The target was a GNAT family N-acetyltransferase from Arsenicicoccus.

Target sequence: MTDVQVTNNPEQHRYEARIDGELAGFAEYQLTDDLAEFTHTEVDPAFEGKGVGSALARYGLDDVREQGTRKVKPTCPFIKGWIERHREYEPLVYGG

Starting nanobody binder, numbered sequentially along the chain: QVQLVESGGGLVQAGGSLRLSCAASGSISSFSSMGWYRQAPGKQREVVATSSIHFPTHYADSVKGRFTISRDNDKNTVDLQMNNLKPEDTADYYCRASDYRYSAESESYWGQGTQVTVSS

Here is the predicted structure of the unmutated complex.
């Protein structure tokens, strides 16, 4: 299995995924007091098929849930589709 | 519609060099990622090198130090300089371009390929 390491980069407003130290993808967000809006997700085509997008979605959504201060607004098509396929995250969604 | 056309392939002796070029029908600055992939007979297609607006340049371990990817906005091309070629580099080489607007795996465009054969 490929190990995808995800971290939060608050200075860049994004979660970042790395494989063997190389940046493989990111999920950008914008925050207000009440919302974490996931706006754009991008995976480096060199790392496609390695679960990078899924790791970003899981880590980012879990992080928002663990902090407990915000709901999620998934304007990024990838994160929106991820939540539709992983309905355990639906209670976290703003208006959902 | 975007078209990608590869050129520069051919037969070369081990230790030699080739330069592949990928010409795009549209401006290459509009793509978030462009790269070179290769497929040897009986093997899966693999990444060789990628150049991206949002990611560091990536090289497969097997080509690091020997291959260099570059973009030329004036010529609207993405090139792969291949030095110190080895028989293991024999493959069909394909150019790929990706548009970053919509998803984690955005739309990609592929060229028809150019054959590289490295003889010992």

All structures and binding outcomes described here were computed, not measured.

## Variant 1

The binder received Ser33Ile in CDR1 and Ala104Thr in CDR3. Ser33 had rested against target Pro45, and Ala104 against target Phe78. The consequence was weaker predicted binding, so the starting design was kept.

Both new side chains retained those partners, and Ile33 also reached target Glu42. Nearby contacts rearranged: Glu42 gained a hydrogen bond from binder Ser32 but lost one from binder His54, along with its contact with binder Tyr100. The added bulk may have disturbed the fit there.

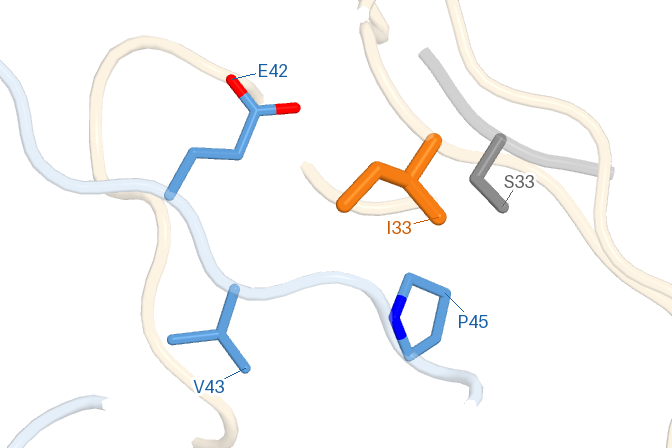
Ser33Ile, with the old side chain in gray, the new one in orange, and target Glu42, Val43 and Pro45 in blue. These views use one predicted model apiece and draw its polar contacts as dashes; the text goes by what most predictions agree on, which may be fewer bonds.

## Variant 2

His54Ile in CDR2 was paired with Glu105Ser in CDR3. His54 had lain against target Phe26 and Glu42, hydrogen-bonding to the latter, while Glu105 had no steady partner. The effect on predicted binding was severely detrimental.

The variant could not be placed confidently on the target. Branched isoleucine may be a poor substitute for a flat ring beside Phe26, although Glu105Ser could have contributed.

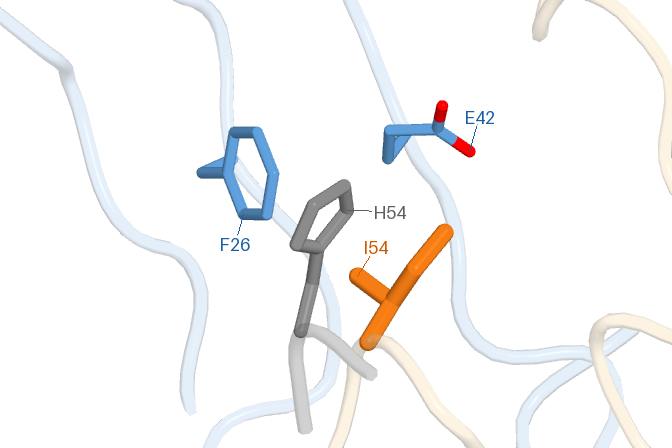
His54Ile beside target Phe26 and Glu42.

## Variant 3

Ile28Ser changed a CDR1 residue with no lasting target contact, and Ser98Val changed a CDR3 residue that only grazed target Pro45. Under these mutations, predicted affinity went up, and both were carried forward in the best design so far.

Val98 now packed against Pro45, while Ser28 remained unengaged. A small hydrophobic side chain suits proline's nonpolar ring, making valine the likelier contributor, though neither mutation was tested alone.

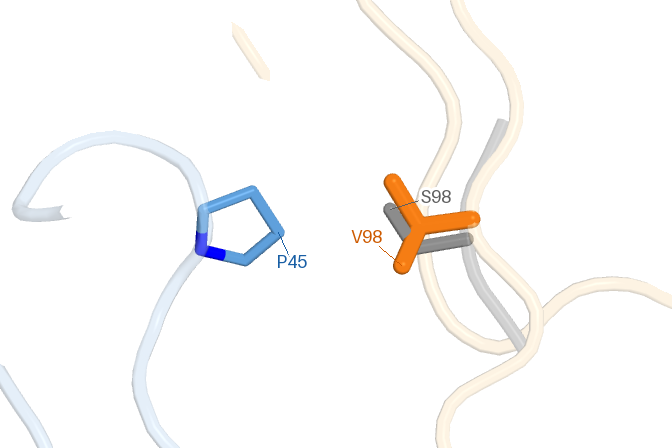
Ser98Val beside target Pro45.

## Variant 4

His54Phe replaced the ring lying against target Phe26 and Glu42, and Ser103Gly removed a CDR3 side chain that brushed target Thr41. With both present, the binder's predicted hold stayed about the same, and neither was adopted.

Phe54 kept both neighbors and added target His40, but could not hydrogen-bond to Glu42. Gly103 skimmed target Pro77, and binder Tyr100 lost a hydrogen bond to the backbone of target Val43. A flat ring at position 54 may therefore matter more than histidine's hydrogen bond.

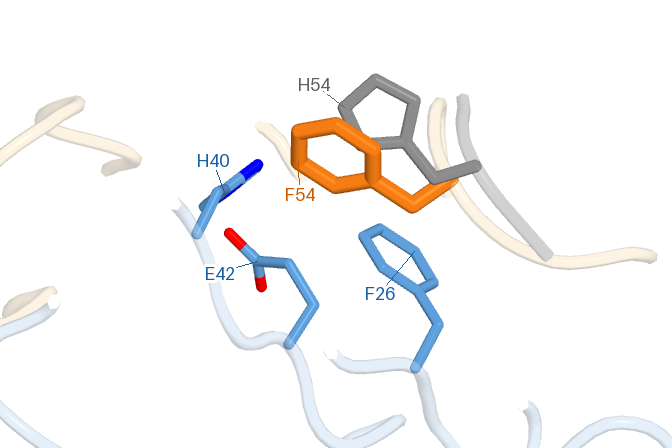
His54Phe with target Phe26, His40 and Glu42.

## Variant 5

Ser33Pro, Tyr102Phe and Ala104Leu came together. Ser33 had contacted target Pro45, while in CDR3 Tyr102 had lightly touched target Pro77 and Ala104 had sat against target Phe78. The prediction flagged this variant as probably far looser than the best design so far.

No reliable bound arrangement emerged. Proline could have distorted CDR1, or leucine could have crowded Phe78, but these possibilities could not be separated.

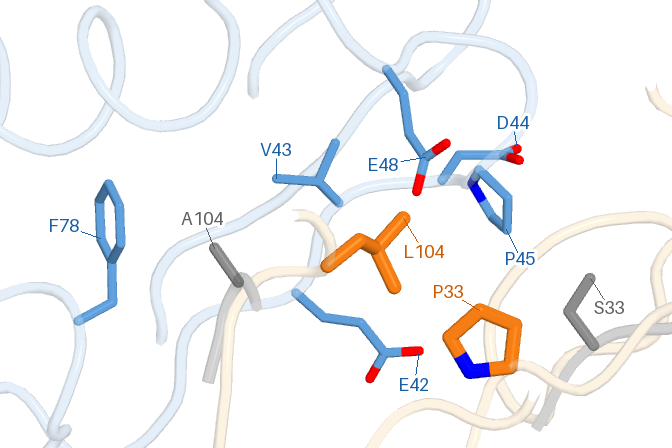
Ala104Leu and Ser33Pro with target Glu42 through Pro45, Glu48 and Phe78.

## Variant 6

His54Tyr altered the ring beside target Phe26 and Glu42, while Val98Ser put serine back where valine had met target Pro45. The predicted consequence was weakened binding.

The binder shifted on the target. Tyr54 kept its neighbors and hydrogen-bonded to target His40 instead of Glu42, but Ser98 left Pro45, and binder Tyr100 lost its bond to target Val43. Since phenylalanine had been tolerated at position 54, either the lost valine or the added hydroxyl was a plausible cause.

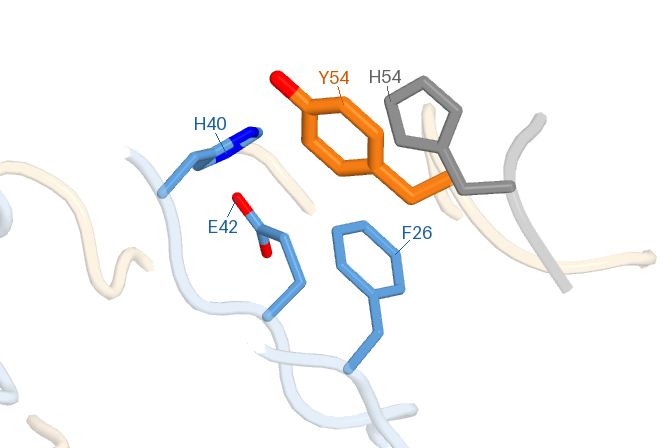
His54Tyr with target Phe26, His40 and Glu42.

## Variant 7

This variant combined His58Ile in CDR2 with Tyr100Asn and Tyr102Leu in CDR3. His58 had hydrogen-bonded to target Glu22 and contacted target Ala46. Tyr100 had leaned on target Glu42 and bonded to the target's Val43 backbone, and Tyr102 had grazed target Pro77. The computed effect on binding was detrimental.

Ile58 met target Glu22 and Phe47 without a hydrogen bond, and neither Asn100 nor Leu102 held a steady contact. Asparagine was probably too short to do tyrosine's job, though all three mutations removed interactions.

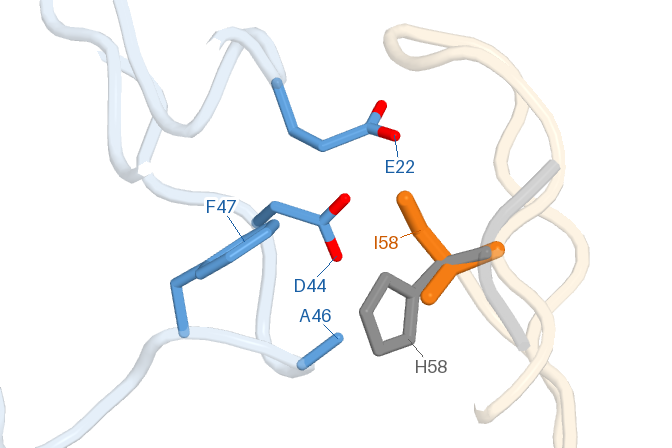
His58Ile with target Glu22, Asp44, Ala46 and Phe47.

## Variant 8

Pro56Leu in CDR2 joined Tyr102Asn and Ser106Arg in CDR3. Pro56 had only skimmed target Leu23 and Asp44, Tyr102 had brushed target Pro77, and Ser106 had no regular partner. Under these mutations, modelled affinity rose, and this became the best design so far.

Leu56 packed against target Glu22, Arg106 formed a salt bridge with target Glu48, and Asn102 made no stable contact. Leucine's longer reach or the new charge pair could explain the gain. It came despite the loss of binder His54's hydrogen bond to target Glu42 and binder Val47's contact with target Ala46.

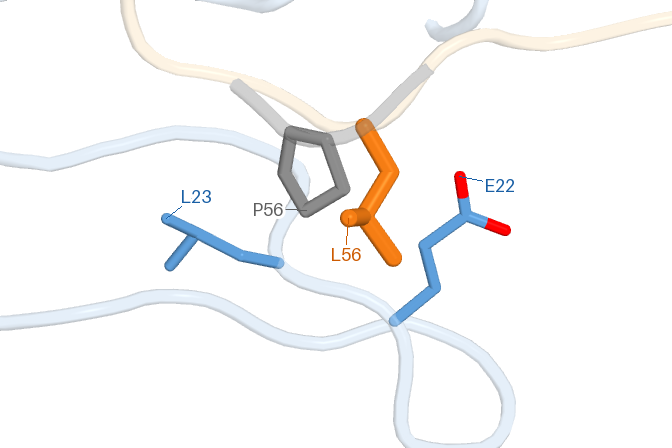
Pro56Leu beside target Glu22 and Leu23.

## Variant 9

Ser33Leu, His54Leu and His58Met replaced polar residues that had touched target Pro45, Phe26 and Ala46, respectively. With all three present, the binder's hold was expected to loosen greatly.

The complex was too uncertain for new contacts to be read. Although all three target partners were nonpolar, hydrophobic replacements did not help, suggesting that size and shape counted for more.

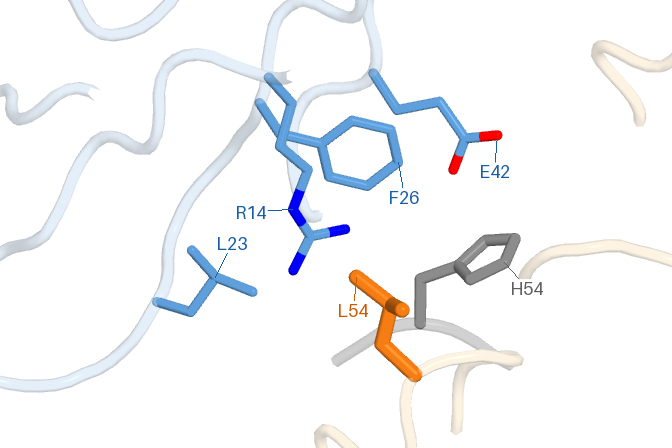
His54Leu laid onto the earlier design's pose, with target Arg14, Leu23, Phe26 and Glu42.

## Variant 10

Leu56Pro and Arg106Gly changed the leucine against target Glu22 and the arginine paired with target Glu48. The prediction marked this variant as probably much looser than the best design so far.

Pro56 again made only glancing contact with target Leu23 and Asp44, and Gly106 had no steady partner. Elsewhere, binder Ala104 gained target Phe78 and binder Tyr100 lost target His40. Losing either the leucine packing or the salt bridge might have caused the drop.

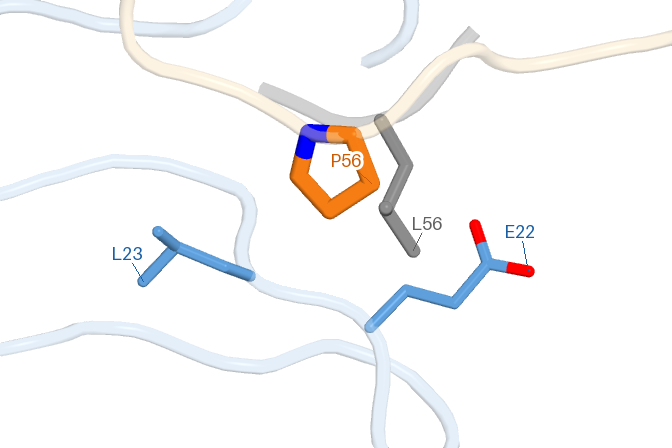
Leu56Pro beside target Glu22 and Leu23.

## Variant 11

Arg96Asn and Ala104Leu both lay in CDR3. Arg96 had formed a salt bridge with target Glu48, and Ala104 now only brushed target Pro77. Weaker binding was the predicted consequence.

Asn96 had no lasting contact, while Leu104 touched Pro77 as lightly as alanine had. The likelier cause was the missing salt bridge, since asparagine has neither arginine's charge nor its reach.

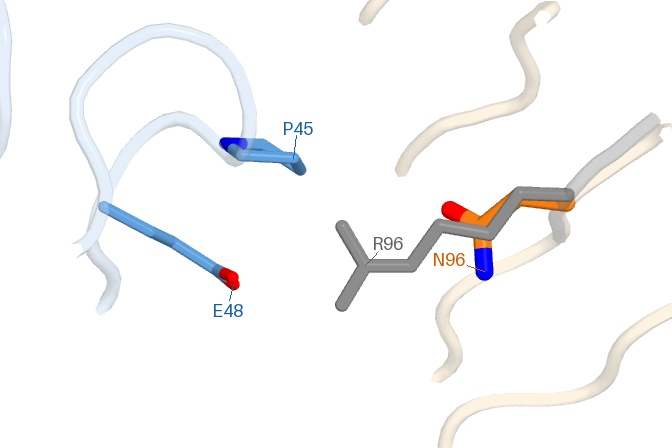
Arg96Asn with target Pro45 and Glu48.

## Variant 12

Ser33Arg, Arg96Asn and Ala104Gly altered the serine against target Pro45, the arginine paired with target Glu48 and the alanine grazing target Pro77. Their effect on modelled binding was strongly detrimental.

No dependable placement was found. An arginine at position 33 apparently could not make up for the one removed at 96, and it may have crowded a site suited to serine.

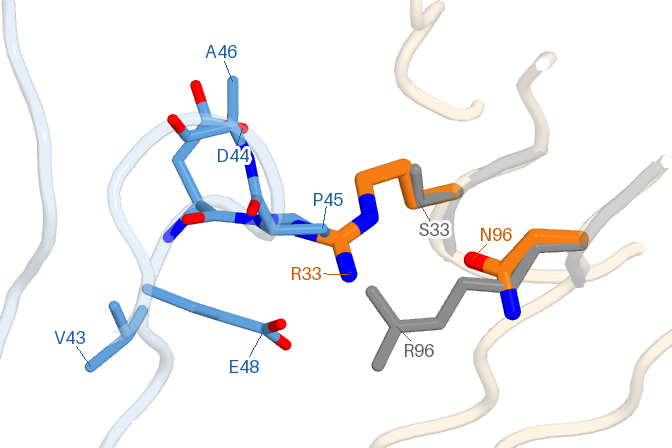
Ser33Arg and Arg96Asn laid onto the earlier design's pose, with target Val43 through Ala46 and Glu48.

## Variant 13

Ser32Lys in CDR1 accompanied Phe55Asn in CDR2. Ser32 had just reached target Glu42, whereas Phe55 had nestled against two target stretches, Leu23 through Phe26 and Glu42 through Asp44. Under this pair, predicted affinity fell sharply.

The binder's position became uncertain. A small polar amide probably could not fill the space of the phenyl ring, and placing lysine near the acidic Glu42 brought no evident rescue.

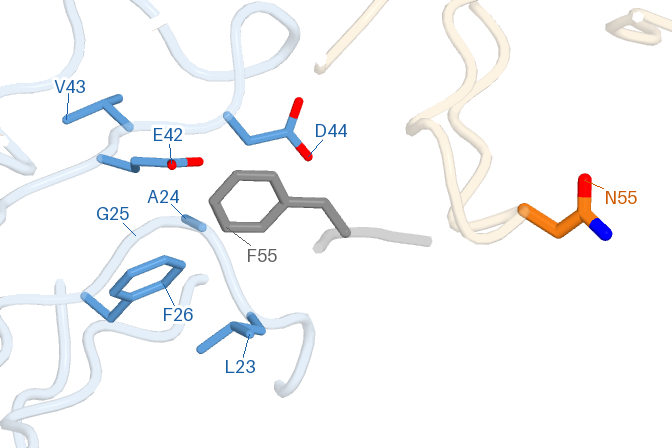
Phe55Asn laid onto the earlier design's pose, with target Leu23 through Phe26 and Glu42 through Asp44.

## Variant 14

Arg96Gln replaced an arginine paired with target Glu48, and Ser103Ile replaced a serine in light contact with target Thr39, His40 and Pro77. With both present, the computed hold on the target loosened markedly.

Gln96 merely grazed target Pro45, and Ile103 found no steady partner. A second neutral replacement at position 96 strengthened the case for positive charge there, although isoleucine may have added to the loss.

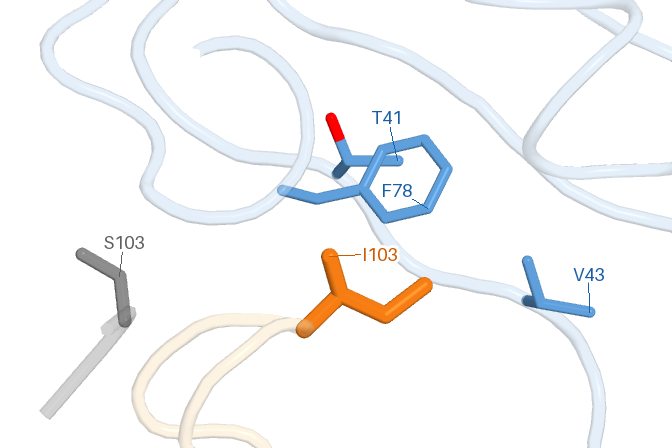
Ser103Ile with target Thr41, Val43 and Phe78, the old binder laid onto the new pose.

## Variant 15

Ser33Gly removed the side chain against target Pro45, and Phe55Val shrank the one spanning target Leu23 through Phe26 and Glu42 through Asp44. The prediction flagged the pair as probably far looser than the best design so far.

No trustworthy complex emerged. Valine is hydrophobic but much smaller than phenylalanine, so position 55 may need the whole ring. Glycine could also have made CDR1 too flexible.

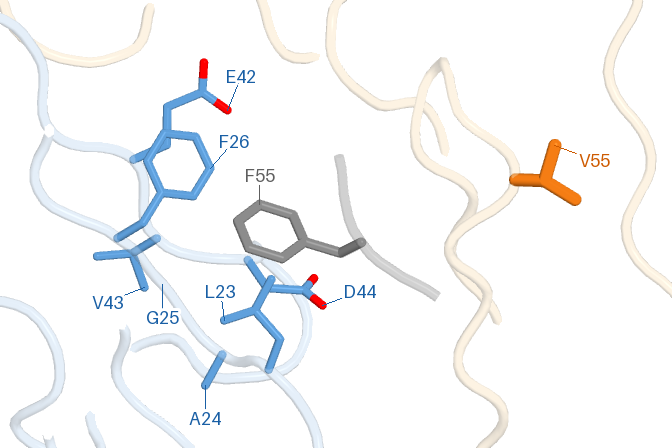
Phe55Val laid onto the earlier design's pose, with target Leu23 through Phe26 and Glu42 through Asp44.

## Variant 16

Asn102Tyr restored tyrosine where asparagine had no steady contact, and Arg106Gly removed one of the two arginines paired with target Glu48. The consequence was stronger predicted binding, and both mutations were kept.

Tyr102 lightly touched target Pro77 and Phe78, while Gly106 was unengaged. Binder Ser32 and His58 gained hydrogen bonds to target Glu42 and Glu22, respectively, and binder Tyr100 traded packing against target His40 for Val43. The CDR3 loop may have settled into a better fit. The salt bridge from position 106 was dispensable here, suggesting that variant 10 had suffered from lacking Leu56, Tyr102 or both.

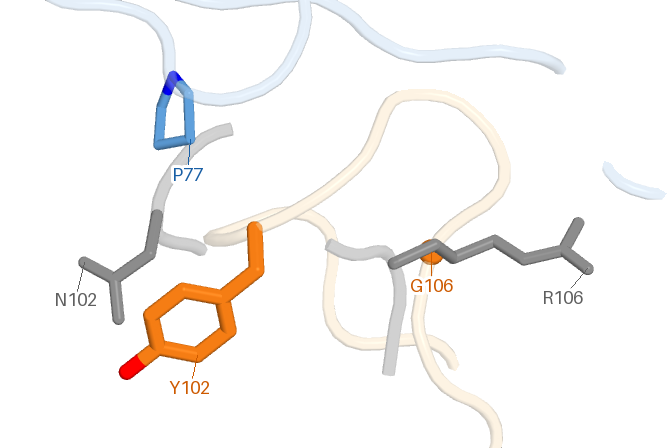
Asn102Tyr and Arg106Gly with target Pro77, the old binder laid onto the new pose.

## What the predictions favored

Variant 16 was the best overall and was predicted to bind far better than the starting design. It carried Ile28Ser, Pro56Leu, Ser98Val and Ser106Gly.

Final sequence: QVQLVESGGGLVQAGGSLRLSCAASGSSSSFSSMGWYRQAPGKQREVVATSSIHFLTHYADSVKGRFTISRDNDKNTVDLQMNNLKPEDTADYYCRAVDYRYSAEGESYWGQGTQVTVSS

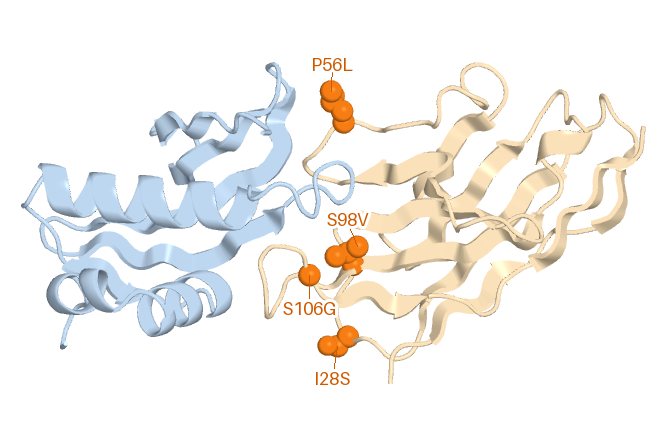
The whole final complex, with the target in pale blue, the binder in pale orange and side chains that differ from the start as orange spheres.

Because mutations always came in groups, preferences at single positions remain inferences. In the binder's CDR2, the predictions favored a large aromatic ring at 55, bridging target Leu23 through Phe26 and Glu42 through Asp44. Around it they favored histidine or phenylalanine at 54 against target Phe26, leucine at 56 against target Glu22, and histidine at 58 to hydrogen-bond with that same glutamate.

Along the target's stretch from Glu42 to Gly49, they favored serines at binder positions 32 and 33, a small hydrophobic residue at 98 near target Pro45, tyrosine at 100 to reach the target's Val43 backbone, and arginine at 96 to pair with target Glu48. In the final model, binder Ala104 also packed against target Thr41 and Phe78 and shared a backbone hydrogen bond with Val43. Binder Glu105 bonded to the backbone of target Gly49, despite lying close to the like-charged Glu48.

The predictions argued against shrinking binder Phe55, putting aliphatic side chains at 54 or 58, neutralizing Arg96, shortening Tyr100, or exchanging Ser33 for glycine, proline or a bulky residue.